The target was phosphomevalonate kinase from Microvirga.

Target sequence: MTTFKIKSFADLEACFDEITEERLQDTARLLSSKGATDEEIRAEIAIQRQQFDRVKAEATGTARRGGESLQ

Starting nanobody (both chains are numbered sequentially): EVQLVESGGGLVQPGGSLRLSCAASGRTDSIFTMGWFRQAPGKGRELVASILWSNDSTYYPDSVEGRFTISRDNAKRMVYLQMNSLRAEDTAVYYCAAFALPPGGPMTSYWGQGTQVTVSS

All structures and binding changes reported here came from computational prediction, and none was measured.

In our computational screen, S109→R was predicted to weaken binding severely. In the starting design, S109 of CDR3 formed a hydrogen bond with target E58. Arginine could in principle pair with that glutamate, but the mutant yielded no reliable complex, which suggested that a long side chain did not fit here. The starting design remained the baseline.

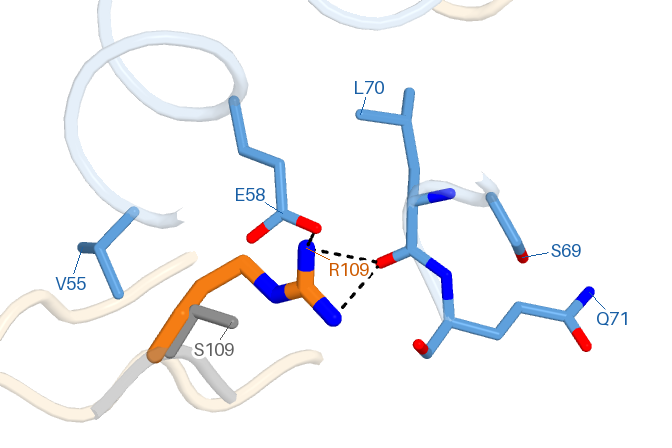
S109→R is shown with target V55, E58, S69, L70 and Q71; in the close-ups, the old side chain is gray, the new one orange and the target's residues blue. Here and below, any dashes link polar atoms that lie close in one sampled model; the text follows the consensus of the predictions, so the two can differ.

Mutant W53→T behaved as an improved binder in the predictions. Neither side chain at this CDR2 position made a persistent contact with the target. Elsewhere, binder S50 gained packing against target L12, and the backbone of binder M107 gained a hydrogen bond to target Q51. The benefit was therefore probably indirect, with removal of the bulky indole perhaps letting the nanobody settle more closely. This mutant became the baseline.

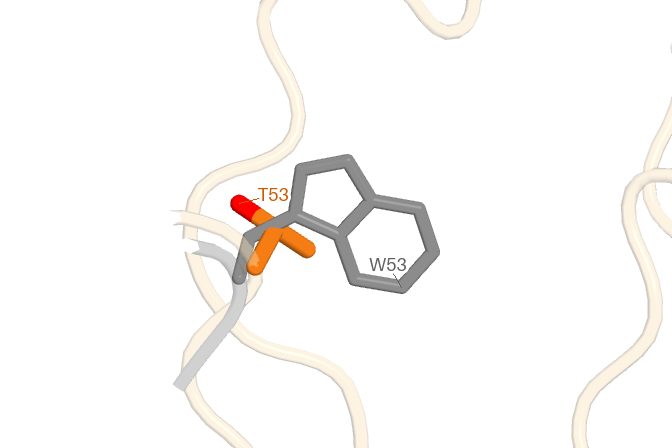
W53→T is shown with no target residue near enough to be drawn.

S50→L merited a look because it impaired predicted binding. In CDR2, leucine packed against target L12 as serine had. Binder P106 gained a contact with target Q51, but framework residue L47 lost its contact with target T60. The larger side chain may have nudged the partners apart locally, despite the hydrophobic match. S50 was retained.

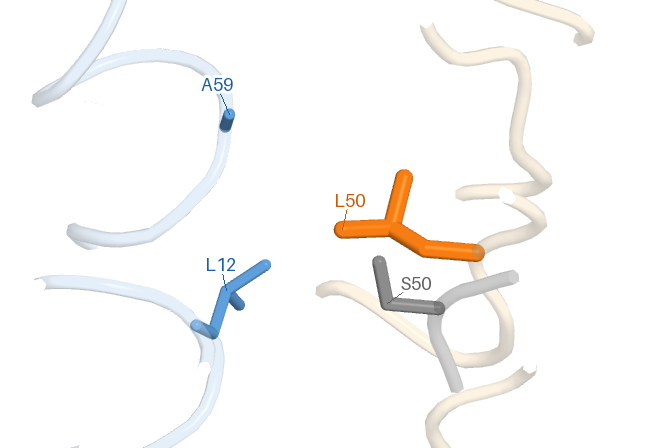
S50→L is shown with target L12 and A59.

The combination T33→S + G104→R + T108→E was predicted to strengthen binding. In CDR1, S33 only grazed target F16, against which threonine had packed. In CDR3, R104 kept glycine's marginal contact with target R23 and extended toward target L30, while position 108 stayed at the fringe of target V55. The clearer gains were nearby: the backbone of binder P103 formed a hydrogen bond to target R23, and binder P106 packed against target Q48 and Q51. This suggested a better-seated CDR3, although the mutant could not show which substitution was responsible. All three entered the baseline.

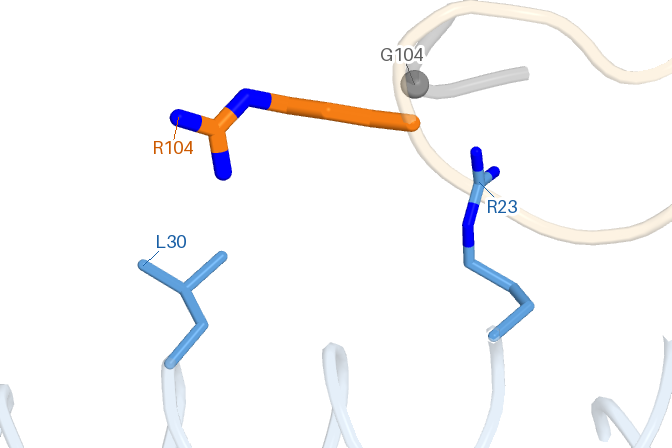
G104→R is shown with target R23 and L30.

Mutant F32→V + Y59→H + F99→Y behaved as a severely compromised binder in the model. In the baseline, F32 (CDR1) packed against target F16 and I19, Y59 (CDR2) against target I6, S8 and F9, and F99 (CDR3) against target F16, V55, E58 and A59. The mutant could not be placed on the target with confidence. Three aromatic contacts had been made smaller or more polar at once, so their individual costs were unresolved. The substitutions were discarded.

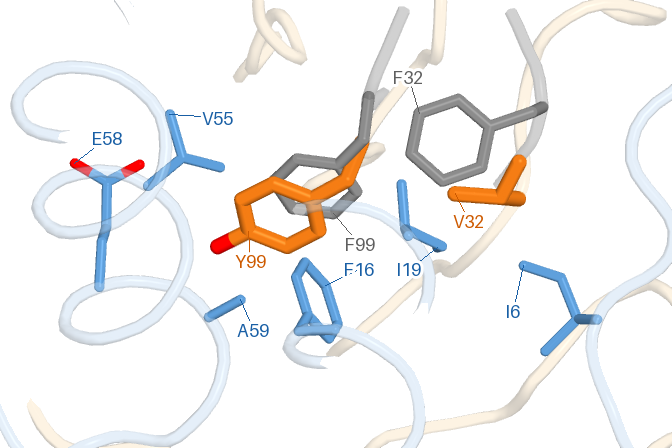
F99→Y and F32→V are shown with target I6, F16, I19, V55, E58 and A59.

S57→D was notable because it greatly impaired predicted binding. S57 in CDR2 had formed a hydrogen bond to the backbone of target I6. Aspartate instead made a salt bridge with target K5, and the nanobody adopted a different pose. A carboxylate cannot donate a hydrogen bond as a hydroxyl can, and the new charge pair apparently did not compensate for losing the original arrangement. The baseline was unchanged.

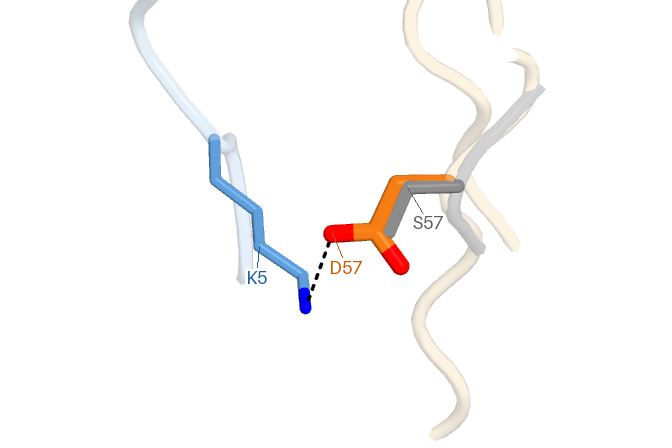
S57→D is shown with target K5.

In the screen, L52→F + N55→P + F99→D was predicted to weaken binding sharply. In CDR2, L52 had packed against target F4, I6 and C15, and N55 had formed a hydrogen bond to the backbone of target F4. No dependable complex emerged for the mutant. Each substitution was a plausible cause: phenylalanine added bulk, proline removed the hydrogen-bonding amide, and aspartate put a negative charge into a largely hydrophobic site beside target E58. None was kept.

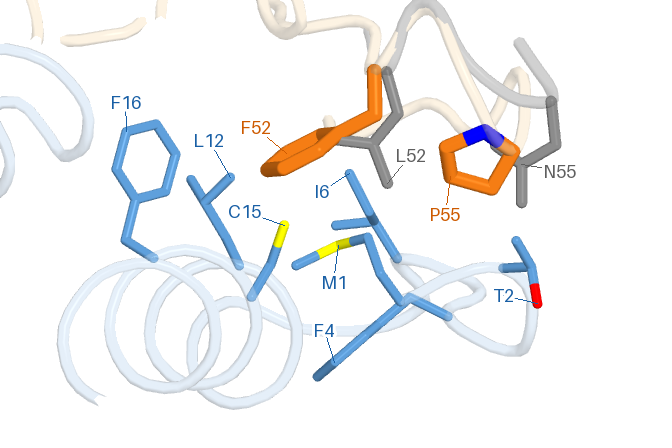
L52→F and N55→P are shown with target M1, T2, F4, I6, L12, C15 and F16.

The reversion R104→G behaved as a poorer binder in the predictions. Glycine still brushed target R23 but no longer reached target L30. The backbone hydrogen bond from binder P103 to target R23 disappeared, as did the packing of binder P106 against target Q48. Both contacts had arrived with the earlier triple substitution, so this mutant isolated R104 as a contributor to that gain. Because its own contacts were slight, arginine probably acted by shaping or stiffening the loop. It stayed in the baseline.

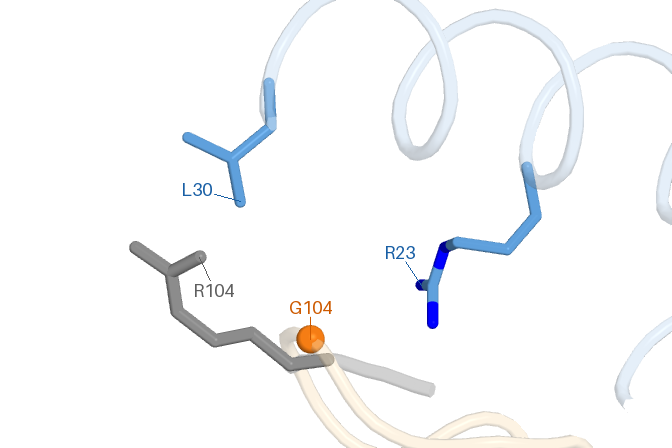
R104→G is shown with target R23 and L30.

S50→Y + F99→L + G105→A drew attention because it severely impaired modelled binding. S50 had lain lightly against target L12, F99 had covered the patch around target V55, and the backbone of G105 in CDR3 had formed a hydrogen bond to target R23. The mutant had no trustworthy binding pose. Crowding at position 50 would agree with the earlier leucine result, but loss of the aromatic ring or of glycine's backbone freedom could also have contributed. The baseline stood.

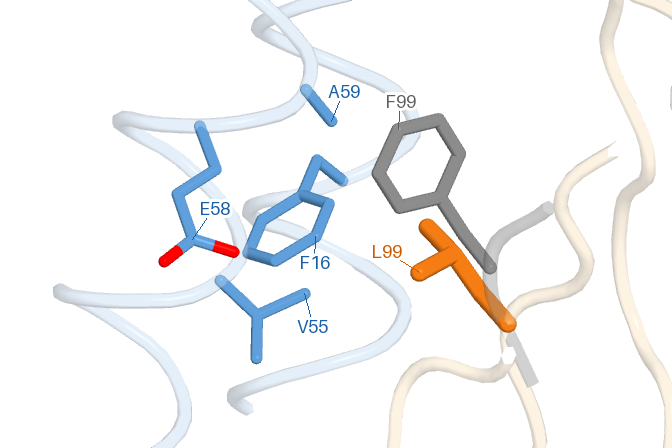
F99→L is shown with target F16, V55, E58 and A59.

P103→Y was predicted to weaken binding. This CDR3 position kept its backbone hydrogen bond to target R23, and tyrosine added no contact. The contacts thus did not explain the decline, though proline may have helped hold the loop in shape. P103 was retained.

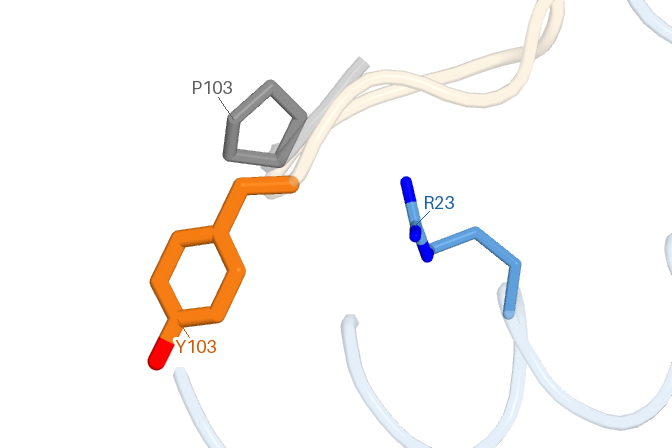
P103→Y is shown with target R23.

Mutant G105→F + P106→M + S109→H behaved as a much poorer binder in the model. All three sites lay in CDR3, where the G105 backbone had bonded to target R23, P106 had packed against target Q48, Q51 and F52, and S109 had touched target V55 and bonded to target E58. The predictions did not settle on a credible complex. Three larger side chains probably exceeded what this closely fitted loop could accommodate, and the mutant was dropped.

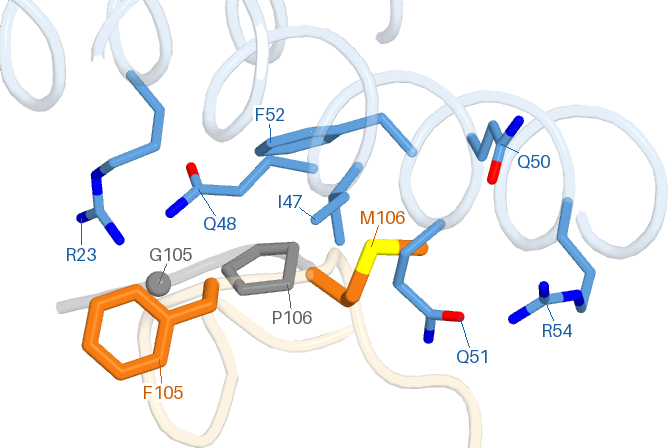
G105→F and P106→M are shown with target R23, I47, Q48, Q50, Q51, F52 and R54.

S57→I + Y59→V + P102→W was of interest because it greatly impaired predicted binding. Both I57 and the smaller V59 lost contact with target I6, although valine still packed against target S8 and F9. Binder L52 also came away from target I6, and binder N55 lost its bond to the target F4 backbone. In CDR3, W102 preserved proline's backbone hydrogen bond to target R23, but neighboring P103 lost its own. Both loops appeared to have loosened, and no single substitution could be blamed. None was carried forward.

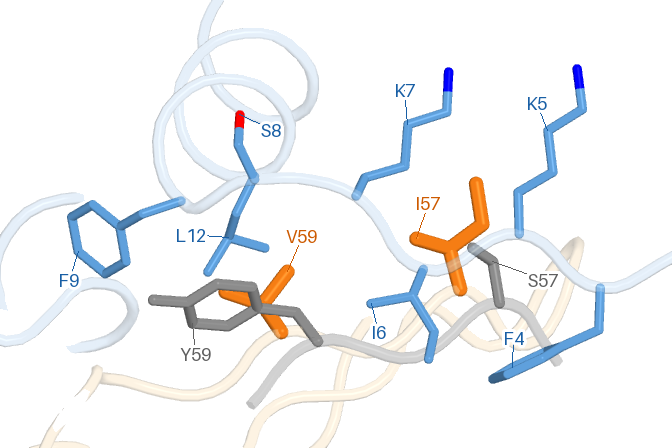
Y59→V and S57→I are shown with target F4, K5, I6, K7, S8, F9 and L12.

In our screen, F32→K was predicted to strengthen binding. Lysine gave up phenylalanine's contact with target F16 but still packed against target I19, presumably through its aliphatic stem. Binder S33 now packed against target F16, binder Y59 against target L12, and binder R104 against target L30, while binder S109 lost its contact with target V55. An aromatic ring was evidently unnecessary at position 32, and a flexible chain may have allowed a better overall fit. This mutant became the baseline.

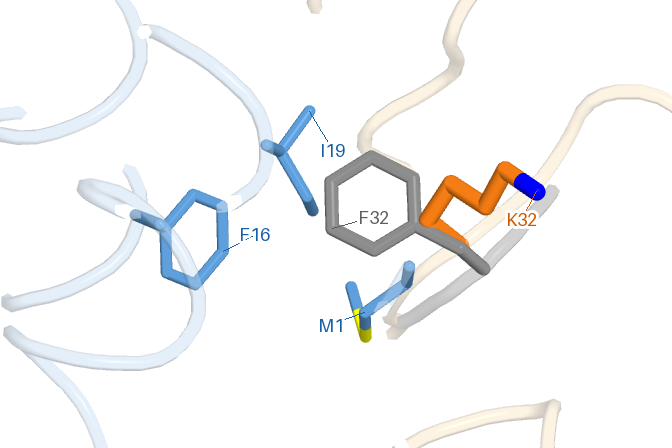
F32→K is shown with target M1, F16 and I19.

Mutant Y59→K behaved as a compromised binder in the predictions. Tyrosine had spanned target I6, S8, F9 and L12, whereas lysine reached only L12. Binder L52 lost contact with target I6, and binder N55 and S57 lost their hydrogen bonds to the target backbone. Unlike position 32, this site appeared to need a broad ring to seat CDR2. Y59 was kept.

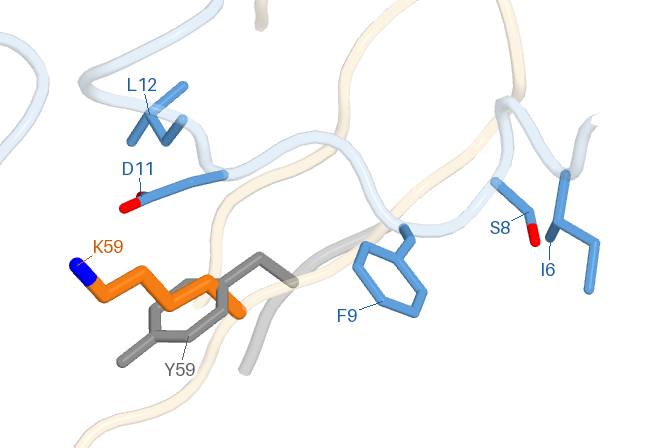
Y59→K is shown with target I6, S8, F9, D11 and L12.

S33→I + S57→D + S109→G merited a look because it severely impaired predicted binding. The nanobody took up another pose, in which I33 packed against target F4 and I6 instead of F16. D57 had no persistent partner, and G109 lost the hydrogen bond to target E58 and merely grazed target A59. S57→D alone had already changed the pose in an earlier baseline and may have sufficed here. The mutant was discarded.

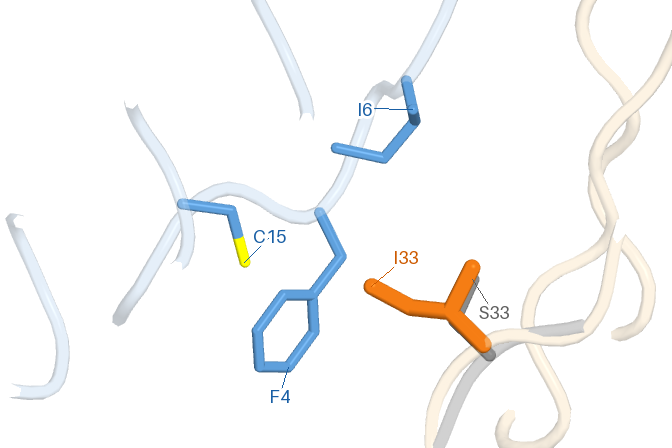
S33→I is shown with target F4, I6 and C15.

S33→G was predicted to weaken binding. Removing the side chain eliminated its packing against target F16, and adjacent binder K32 lost contact with target I19. A small side chain thus seemed useful for holding CDR1 against this target helix, and glycine may also have made the loop more mobile. S33 was retained.

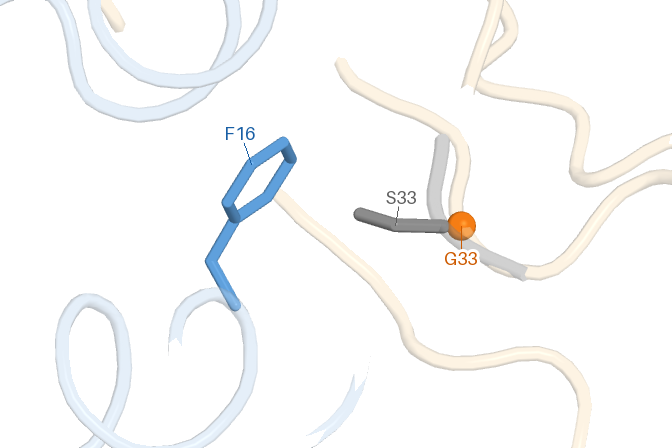
S33→G is shown with target F16.

Mutant S109→T behaved as a severely compromised binder in the model. Threonine kept a hydroxyl that might have bonded to target E58 as serine's did, yet no reliable complex was obtained. Together with the arginine result, this suggested a site so tight that even an added methyl branch was disruptive. The baseline kept S109.

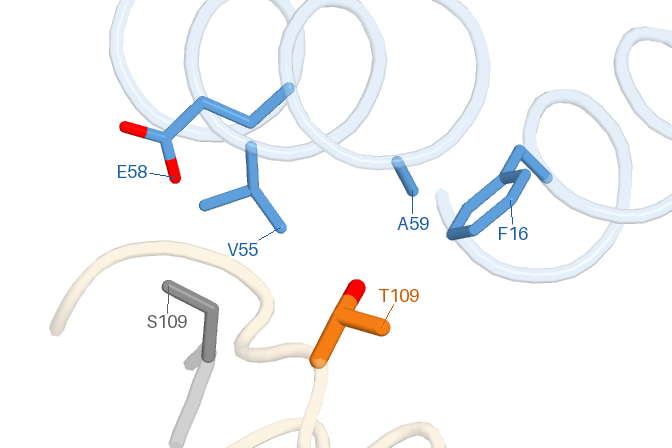
S109→T is shown with target F16, V55, E58 and A59.

Y59→F was notable because it left predicted binding essentially unchanged. Phenylalanine kept the packing against target I6, S8, F9 and L12 and added target K7, while binder P61 gained a contact with target F9. Binder N55 and S57 lost their hydrogen bonds to the target backbone, a loss the extra packing may have offset. Set against the lysine mutant, this indicated that the ring mattered more than its hydroxyl. With no clear gain, Y59 stayed.

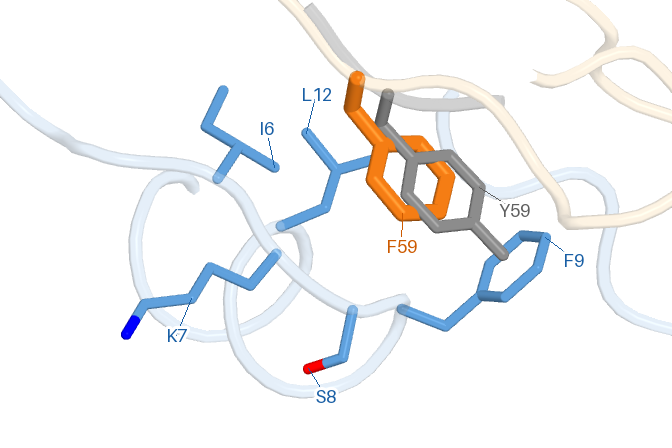
Y59→F is shown with target I6, K7, S8, F9 and L12.

In the screen, P106→F was predicted to weaken binding. Phenylalanine packed against the same target residues as proline: Q48, Q51 and F52. However, binder R104 lost contact with target L30, and the backbone of binder M107 lost its hydrogen bond to target Q51. The larger residue probably displaced its neighbors in CDR3, so P106 was retained.

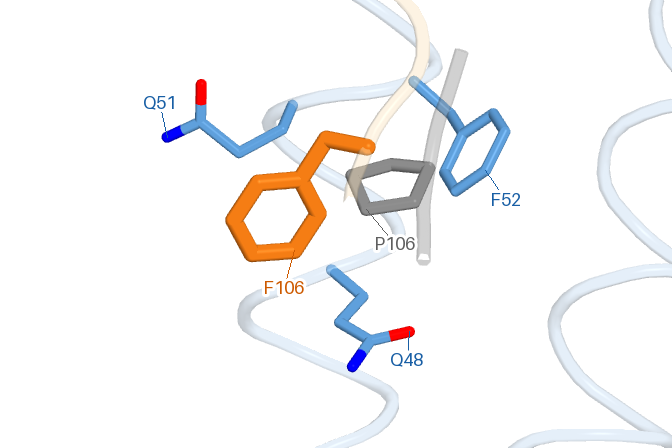
P106→F is shown with target Q48, Q51 and F52.

The best design overall carried F32→K + T33→S + W53→T + G104→R + T108→E. It was predicted to bind far better than the starting nanobody, and its interface was modelled with confidence.

Final sequence: EVQLVESGGGLVQPGGSLRLSCAASGRTDSIKSMGWFRQAPGKGRELVASILTSNDSTYYPDSVEGRFTISRDNAKRMVYLQMNSLRAEDTAVYYCAAFALPPRGPMESYWGQGTQVTVSS

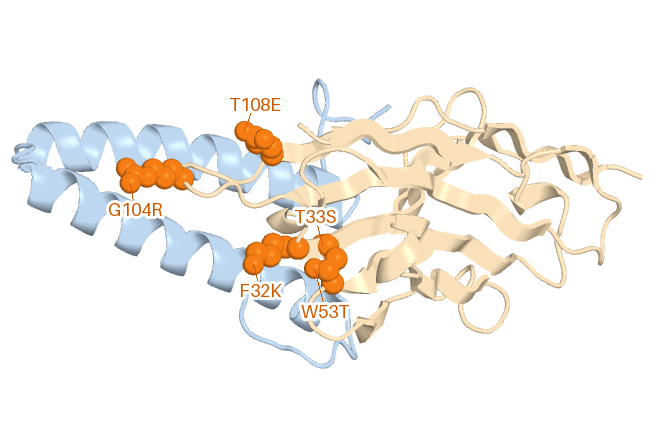
The final complex is shown with the target in pale blue, the binder in pale orange and the side chains that differ from the start as orange spheres.

For this target, the predictions favored a hydrophobic CDR3 core, with binder F99, L101 and M107 covering target F16, I19, F52, V55 and A59. Framework residues F37, L47 and W111 adjoined it at target E58 to T60. These residues were never substituted singly, so their roles rested mainly on modelled contacts. The backbones of binder P102, P103 and G105 engaged target R23. Proline was preferred over an aromatic residue at 103 and 106, and arginine over glycine at 104, despite the nearby like charge of target K34. At 109, opposite target E58, only serine was tolerated among the residues tried.

In CDR2, the predictions favored an aromatic ring at 59 over target I6, F9 and L12, small residues at 50 and 53, and serine over aspartate at 57. Binder L52 packed against target I6 and C15, while N55 and S57 bonded to the target's N-terminal backbone. In CDR1, lysine at 32 and a small side chain at 33 suited target I19 and F16. The changes to avoid were added bulk in the closely fitted parts of CDR3 or at 50, a negative charge at 57, loss of the ring at 59, and glycine at 33 or 104.